The target is a SET domain-containing protein from Actinomycetota, possibly represented here by a single domain.

Target sequence: MDHPPPPPRQCWLHPAVAPGRSPIAGTGLFASAPVPAGTPVSRLGGRLVSTAELLELFAEAATRPDPAYIDTISVTETLHLVMPPGAPNHYGNHSCDPNLWWAGHYTLTARRDIPAGAEVTLDYGTVSTAPGFRLVCACGSGPLCRGVITDEDWRRPELRRRYGGHWIPAHADRIARERRTSHGRPPPHG

Starting minibinder sequence: MKKSELKKIIKALEKLFKRVMKKRGHNSDMEDYFERLMDKFEDTGDPFILIYAFQFLFNYAKKN

The predicted pose of the binder on its target:
């Protein structure tokens, strides 16, 4: 059985990468020095919890008079990372021409060389998002911009070719499963 | 997850929704969206829908 490795306890961000004001949206992440292709840039950390555990955390938080946002990401279809508050890693904005992509369960690496001064970005279509998620894109990538980012982007053949295996594991597993069923039998209705 | 635990989760979510609507004012688009999420959960049993419903309401509650 495929089980994700334990996450780091804390988030980590490459020392040359820091928050700043973004023309894309609000606050973004920016490189203060060149970052070569393949370099780890962002490593997500926290506590890995089941869906049931996450829902219990949310239900408890909902009882408070001013419920706090709980920063989470669904790493697999059944396991979710609850991240410590205040980590700057979450300031990474979306781009349809991103310079980061996934490498494993918790790490984003430089997809290409990142020059000093560049905004550091990820394609949000490569992250597991809620059913019905929709983001009108402001990344400014011209013809590479697909306009709207959705929770179904992992199904797009052009993105599968572009990113290969560089998806959050929840999406990588869905892609692999769809390829196996499309060679043999029609997938079951689901 | 036990049926009793799930009922507690859904009850907490519905109470949160009512509190958020009272605090932020009535909004029929948000009400329709929440009802569609709950209908989809009822149809599918997918607990992922409950995760997203909580996240949606927490985020909406934080806006000024």
């Amino acid at each position: 059985m495929d089980h994700p490795p334990p996450p780091p306890r804390q988030c980590w961000l490459h020392p040359a990468v820091a928050p700043g004001r973004s023309p894309i949206a609000g606050t973004g992440l920016f490189a203060s020095a060149p970052v070569p292709a393949g370099t780890p840039v962002s490593r997500l950390g926290g506590r890995l919890v089941s869906t049931a555990e996450l829902l219990e955390l949310f239900a408890e938080a909902a009882t408070r008079p001013d419920p706090a946002y709980i920063d989470t990401i669904s790493v697999t279809e059944t396991l979710h990372l609850v991240m410590p508050p205040g980590a700057p890693n979450h300031y990474g904005n979306h781009s349809c021409d991103p310079n980061l992509w996934w490498a494993g369960h918790y790490t984003l690496t430089a997809r290409r060389d990142i020059p000093a001064g560049a905004e550091v970005t990820l394609d949000y279509g490569t992250v597991s998002t809620a059913p019905g998620f929709r983001l009108v894109c402001a990344c400014g990538s011209g013809p590479l911009c697909r306009g709207v980012i959705t929770d179904e982007d992992w199904r797009r053949p052009e993105l599968r070719r572009r990113y290969g295996g560089h998806w959050i594991p929840a999406h990588a597993d869905r892609i692999a499963r769809e390829r196996r069923t499309s060679h043999g039998r029609p997938p079951p209705h689901g | 997850m036990k049926k009793s635990e799930l009922k507690k989760i859904i009850k907490a979510l519905e109470k949160l929704f009512k509190r958020v609507m009272k605090k932020r004012g009535h909004n029929s688009d948000m009400e329709d969206y929440f009802e569609r999420l709950m209908d989809k959960f009822e149809d599918t049993g997918d607990p992922f829908i409950l995760i997203y419903a909580f996240q949606f309401l927490f985020n909406y509650a934080k806006k000024n």

Every structure and every change in binding described here is a computed prediction rather than a measurement.

## Mutant 1: K63F

With K63F, the binder is predicted to hold the target about as firmly as the starting design does. Binder Lys63 sits in the loop at the end of the chain and makes no lasting contact with the target, and neither does the phenylalanine. A larger hydrophobic side chain probably has little to offer without a surface to rest against. The starting design remains the current lead.

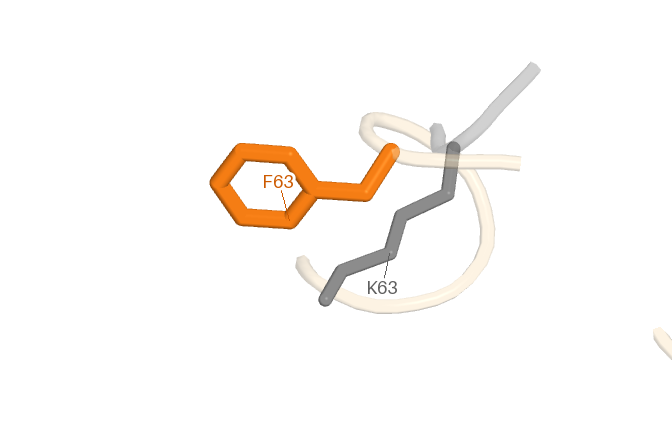
K63F in close-up, with the old side chain gray and the new one orange; target residues, blue in these views, are too distant to be drawn here. In every panel, a dashed line is a polar contact in that particular model; the text goes by what most predictions agree on, which may be fewer bonds.

## Mutant 2: K11N+F58M

The predicted change in binding for K11N+F58M is a decrease. Binder position 11, in helix 1, is out of contact as either lysine or asparagine. In helix 3, the binder's Phe58 lies against the target's own Phe58, along with target Ala61, Ala62 and Pro67. Methionine keeps all of these except Pro67.

Binder Ile51 also loses target Phe58, and binder Gln55 loses its hydrogen bond to target Thr72. A looser fit along helix 3 may explain the decline, but this mutant cannot assign it to either mutation. Both are dropped.

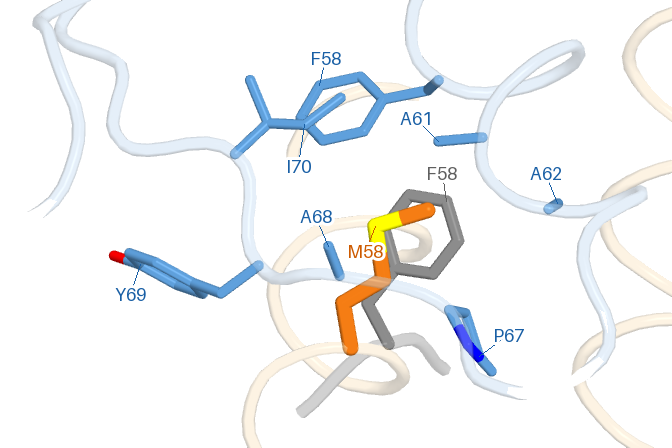
F58M beside target Phe58, Ala61, Ala62 and Pro67 through Ile70.

## Mutant 3: R19E+L50A

In sum, R19E+L50A is a predicted setback. Binder Arg19 reaches from helix 1 to hydrogen-bond with the backbone of target Ala62, Arg64 and Pro65, where a helix gives way to a loop. Glutamate cannot donate such bonds and only grazes target Pro65 and Pro67. In helix 3, shortening binder Leu50 to alanine nearly removes its contact with target Leu55.

Binder Leu16 gains target Pro67, and binder Phe48 gains target Thr129 and Ala130, but binder Met1 leaves target Ala52 and Leu55. Thinner hydrophobic cover over Leu55 is one plausible cost, though neither mutation is isolated. The current lead stays.

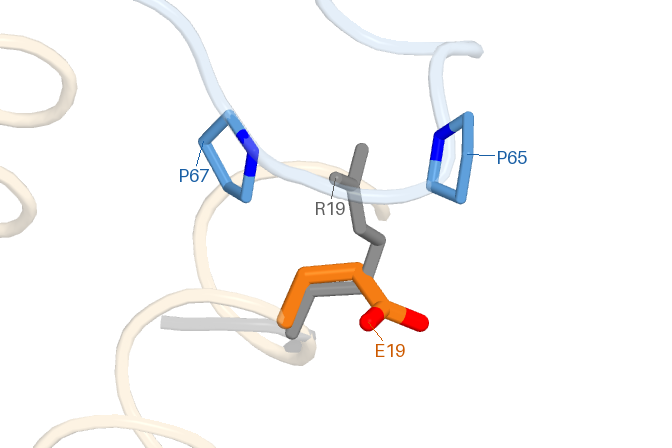
R19E near target Pro65 and Pro67, with the old binder superimposed on the new pose.

## Mutant 4: I9L+R19F

The computed affinity of I9L+R19F, set against the current lead, comes out behind. In helix 1, binder Ile9 touches target Leu55 and Glu56, whereas leucine reaches only Leu55. Phenylalanine at binder position 19 trades the arginine's backbone hydrogen bonds for a nonpolar contact with target Pro67.

Binder Met1 again lets go of the target. New contacts, including a hydrogen bond from binder Gln55 to target Ser74, apparently do not make up for the changes along helix 1. Neither mutation is kept.

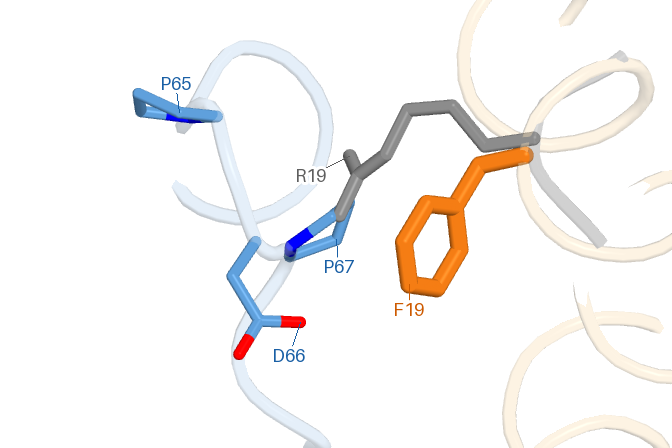
R19F beside target Pro65, Asp66 and Pro67, with the old binder superimposed on the new pose.

## Mutant 5: A12L+R19D

With A12L+R19D, the modelled binder holds the target far less firmly. Binder Ala12, in helix 1, faces target Ala59, and leucine extends that contact to target Thr63. Aspartate at binder position 19 loses touch with the target altogether. Binder Ile9 also loses target Glu56, while binder Lys62 gains target Tyr69.

Leucine may be too bulky where two helices approach closely, and the short, acidic aspartate may be a poor neighbor for backbone carbonyls. The contacts alone do not account for so large a drop, and the pair is discarded.

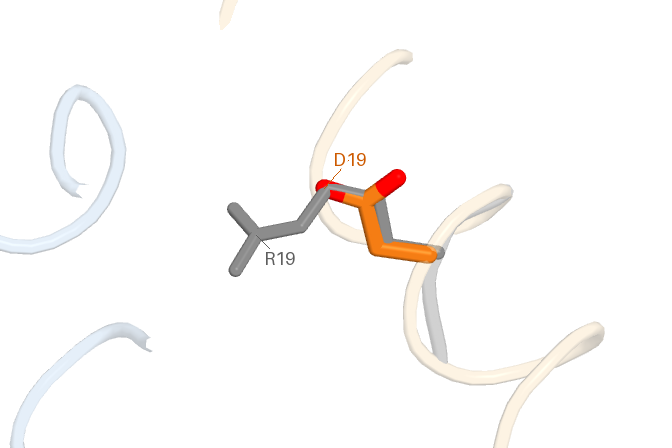
R19D, with the old binder superimposed on the new pose and no target residue near enough to draw.

## Mutant 6: Y52E

For Y52E, the predicted change in binding is an increase. Binder Tyr52, in helix 3, hydrogen-bonds to the backbone of target Thr129 and rests against Thr129, Ala130 and Pro131. Glutamate gives these up and touches target Phe133, farther along the same loop.

Helix 2 of the binder now engages as well. Its Tyr33 lies against target Arg134 and hydrogen-bonds to that residue's backbone, although binder Arg36 brings a like charge near the same arginine. Glu52 forms no salt bridge with the target, so the benefit may be indirect: removing the bulky ring could let this stretch of the target settle against helix 2. Y52E becomes the current lead.

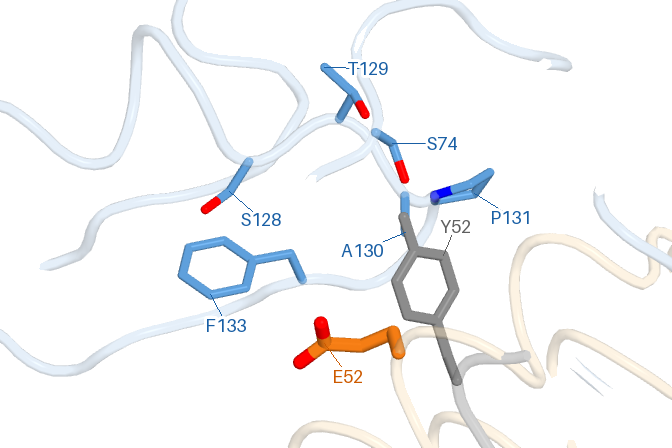
Y52E among target Ser74, Ser128 through Pro131, and Phe133.

## Mutant 7: I51F+N59M

Taken together, I51F+N59M is a large predicted setback. Binder Ile51, in helix 3, nestles among target Leu54, Leu55, Phe58 and His80. Phenylalanine keeps Leu54 and Phe58 but exchanges the others for target Thr72 and Ala130. Binder position 59 touches target Tyr69 as either asparagine or methionine.

Binder Pro47 also loses target Thr51. This suggests that the rigid ring fits the hydrophobic patch poorly and shifts helix 3, although a contribution from N59M cannot be excluded. The current lead is unchanged.

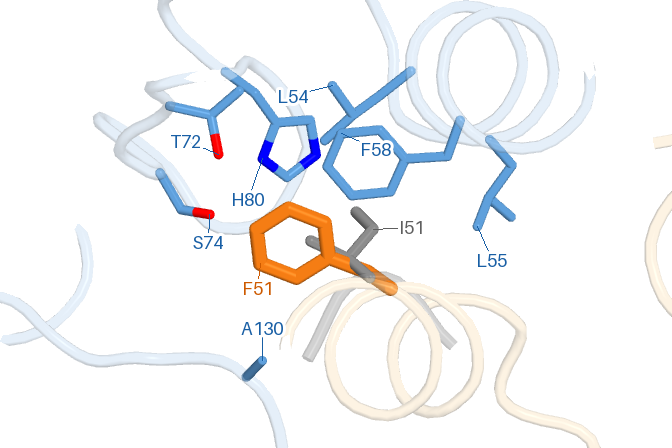
I51F among target Leu54, Leu55, Phe58, Thr72, Ser74, His80 and Ala130.

## Mutant 8: Q55K+A61Y

Against the current lead, the predicted affinity of Q55K+A61Y comes out ahead. Both positions are in helix 3. Binder Gln55 lies along target Phe58 and hydrogen-bonds to the side chain of target Thr72. Lysine preserves both interactions and adds a bond to the Thr72 backbone, a role that suits its long nonpolar stem and amino tip.

Binder Ala61 has no lasting contact, whereas tyrosine reaches target Pro67, and aromatic rings often sit well against proline. Binder Leu16 joins it there. Either mutation could supply the gain, and both are carried forward with Y52E as the current lead.

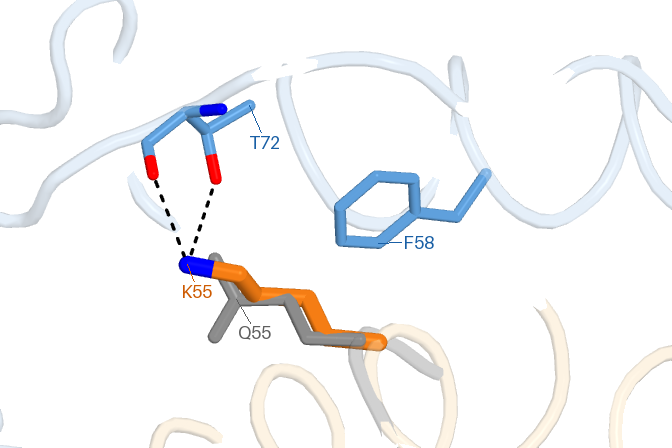
Q55K beside target Phe58 and Thr72.

## Mutant 9: A53I+F58M

With A53I+F58M, the binder is expected to hold the target about as firmly as the current lead does. Binder position 53, in helix 3, stays out of contact as alanine or isoleucine. Methionine at binder position 58 again keeps target Phe58, Ala61 and Ala62 while losing Pro67, and binder Glu52 picks up target Ala130. The hydrophobic center appears largely preserved, and the pair is not adopted.

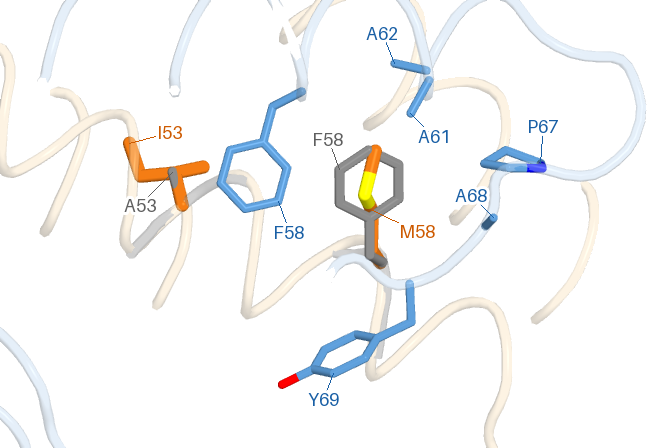
The A53I+F58M mutant near target Phe58, Ala61, Ala62 and Pro67 through Tyr69.

## Mutant 10: F58M

The computed change in binding for F58M alone is essentially none. The binder's methionine covers the same target residues as its phenylalanine, apart from Pro67, so an aromatic ring seems dispensable here. The decline with K11N+F58M may therefore reflect K11N, or the earlier background, which lacked binder Tyr61 against target Pro67. The current lead keeps its phenylalanine.

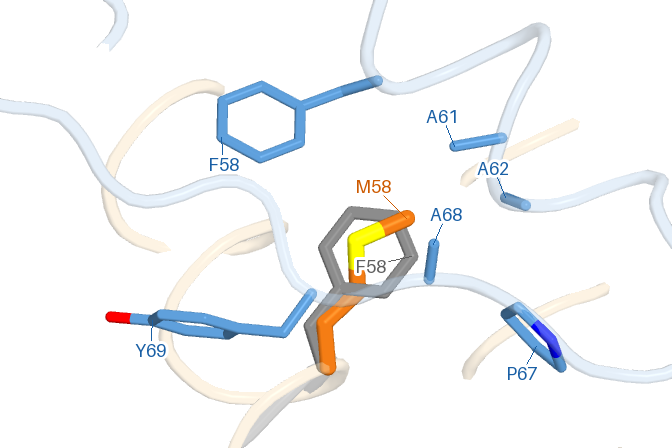
F58M facing target Phe58, Ala61, Ala62 and Pro67 through Tyr69.

## Mutant 11: I9L

On balance, I9L is a neutral change in the predictions. Leucine at binder position 9 retains target Leu55 and gives up Glu56. Binder Met1 loses target Ala52, while binder Lys62 gains target Tyr69. Either isomer seems able to cover target Leu55, and the current lead keeps Ile9.

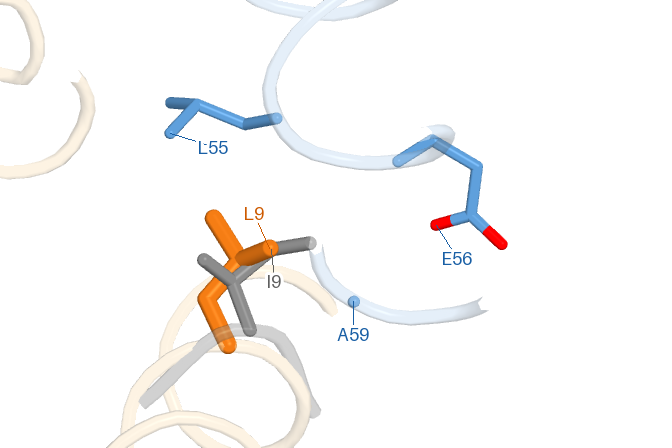
I9L beside target Leu55, Glu56 and Ala59.

## Mutant 12: K63F

Set against the current lead, the modelled affinity of K63F comes out about even. Binder Lys63 is still out of contact, and phenylalanine now just brushes target Tyr69. Elsewhere, binder Arg36 no longer rests against target Arg134. As in the starting design, the chain end seems too peripheral to matter much, and the mutation is left out.

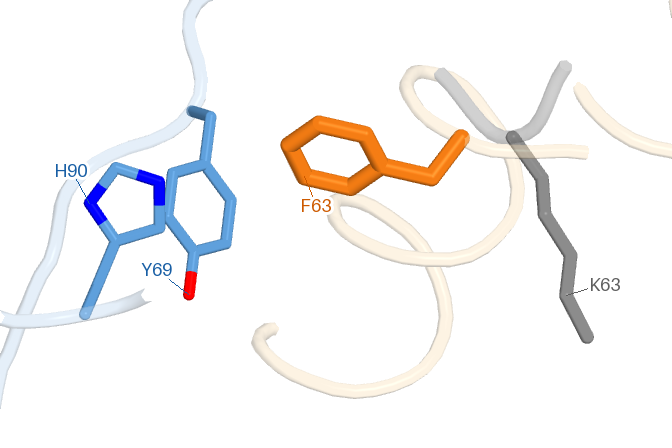
K63F near target Tyr69 and His90.

## Mutant 13: R19K

With R19K, the binder's predicted grip on the target is about the same. Binder Arg19 bonds to the backbone of target Ala62, Arg64 and Pro65 and, in this lead, also touches Pro67. Lysine switches the Pro65 bond to target Thr63 and keeps the rest, while binder Tyr61 gains a hydrogen bond to target Asp66. One long, positive donor apparently stands in for another, and Arg19 stays.

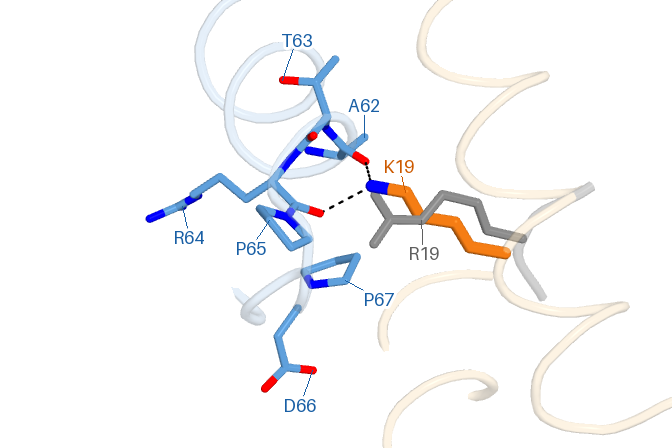
R19K alongside target Ala62 through Pro67.

## Mutant 14: A12V+R19K

For A12V+R19K, the predicted change in binding is negligible. Valine at binder position 12 keeps target Ala59 and adds Thr63. Lysine at position 19 bonds to the backbone of target Ala62 and Arg64 and touches Pro67. Binder Tyr61 again bonds to target Asp66, while binder Ile9 loses target Glu56 and binder Arg36 loses its close fit to target Arg134. Position 12 seems to accept modest extra bulk without profiting from it. Neither mutation is retained.

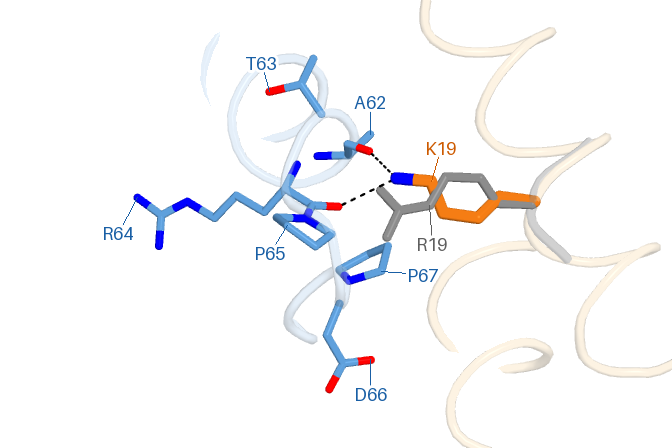
R19K in the A12V+R19K mutant, beside target Ala62 through Pro67.

## Mutant 15: R19E

The verdict on R19E alone is a predicted neutral change. Glutamate at binder position 19 loses the backbone hydrogen bonds and the contact with target Pro67, and binder Arg36 slips off target Arg134. The contacts do not explain why this costs so little.

The arginine's bonds are thus not essential in this model, and the earlier declines cannot simply be blamed on their loss. The accompanying mutations may have been responsible, or the improved interface may now compensate. The current lead stays.

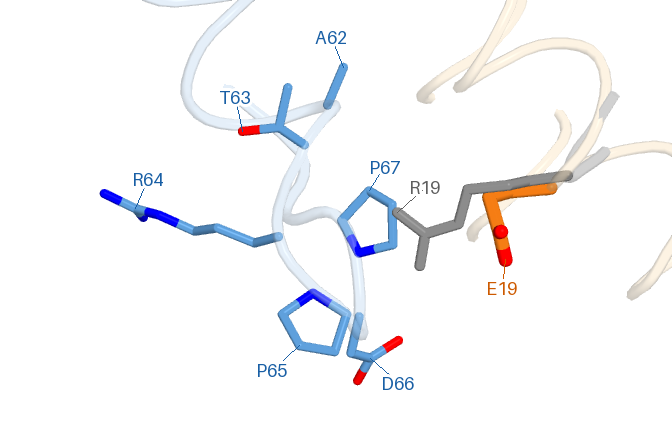
R19E near target Ala62 through Pro67.

## Mutant 16: K62N

The expected affinity of K62N comes out roughly level with the current lead. Binder Lys62, at the end of helix 3, forms a salt bridge with target Asp66. Asparagine replaces it with a hydrogen bond to the backbone of target Pro67. At the rim, where water competes for polar groups, these interactions may be worth about the same. Lys62 is kept.

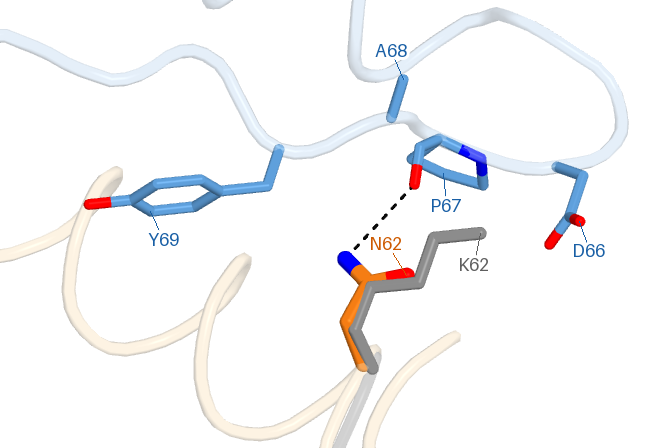
K62N beside target Asp66, Pro67, Ala68 and Tyr69.

## Mutant 17: F58P

With F58P, the binder is predicted to hold the target less firmly. Proline loses the phenylalanine's hold on target Phe58, Ala61 and Ala62, and only skims Pro67, Ala68 and Tyr69. Binder Ile51 also loses target Thr51 and His80. Unlike methionine, proline is too short to fill this space and lacks the backbone NH that a helix relies on, so it probably both leaves a gap and distorts helix 3. The mutation is dropped.

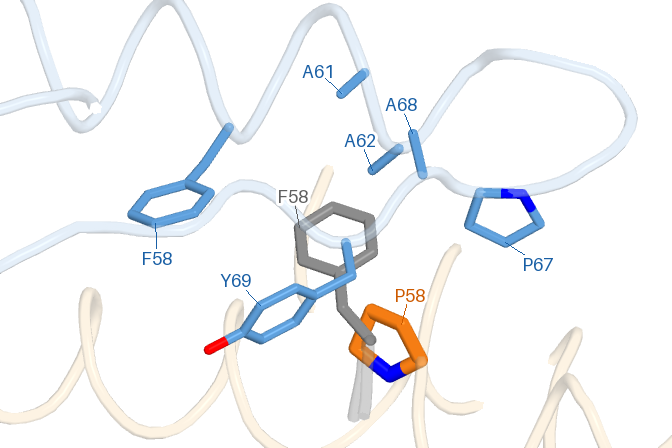
F58P near target Phe58, Ala61, Ala62 and Pro67 through Tyr69.

## The resulting design

The best design overall carries Y52E+Q55K+A61Y. It is predicted to bind far better than the starting design, and its interface is modelled with confidence.

Final sequence: MKKSELKKIIKALEKLFKRVMKKRGHNSDMEDYFERLMDKFEDTGDPFILIEAFKFLFNYYKKN

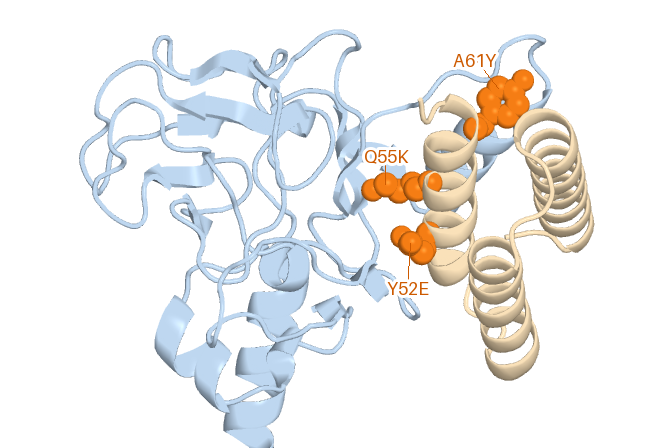
The whole final complex, with the target pale blue, the binder pale orange and the side chains that differ from the start shown as orange spheres.

## What this target wants

The predictions favor hydrophobic cover over the target helix bearing Leu54, Leu55, Phe58, Ala59 and Ala62. Binder Ile9, Ala12 and Leu16 supply it from helix 1, and Leu50, Ile51, Phe54 and Phe58 from helix 3. Position 9 accepts isoleucine or leucine, position 12 alanine or valine, and position 58 phenylalanine or methionine.

Around that core, they favor glutamate over tyrosine at binder position 52, with helix 2 meeting target Pro131 through Arg134. They also favor the pairing of binder Lys55, bonding to target Thr72, with binder Tyr61 against target Pro67. Binder positions 19, 62 and 63 tolerate the single substitutions tried on the improved design, with no predicted gain.

The clearest thing to avoid is proline at binder position 58. Leucine at 12, alanine at 50, phenylalanine at 51 and aspartate or phenylalanine at 19 also call for caution, though each is predicted to weaken binding only as part of a pair and none is tested alone.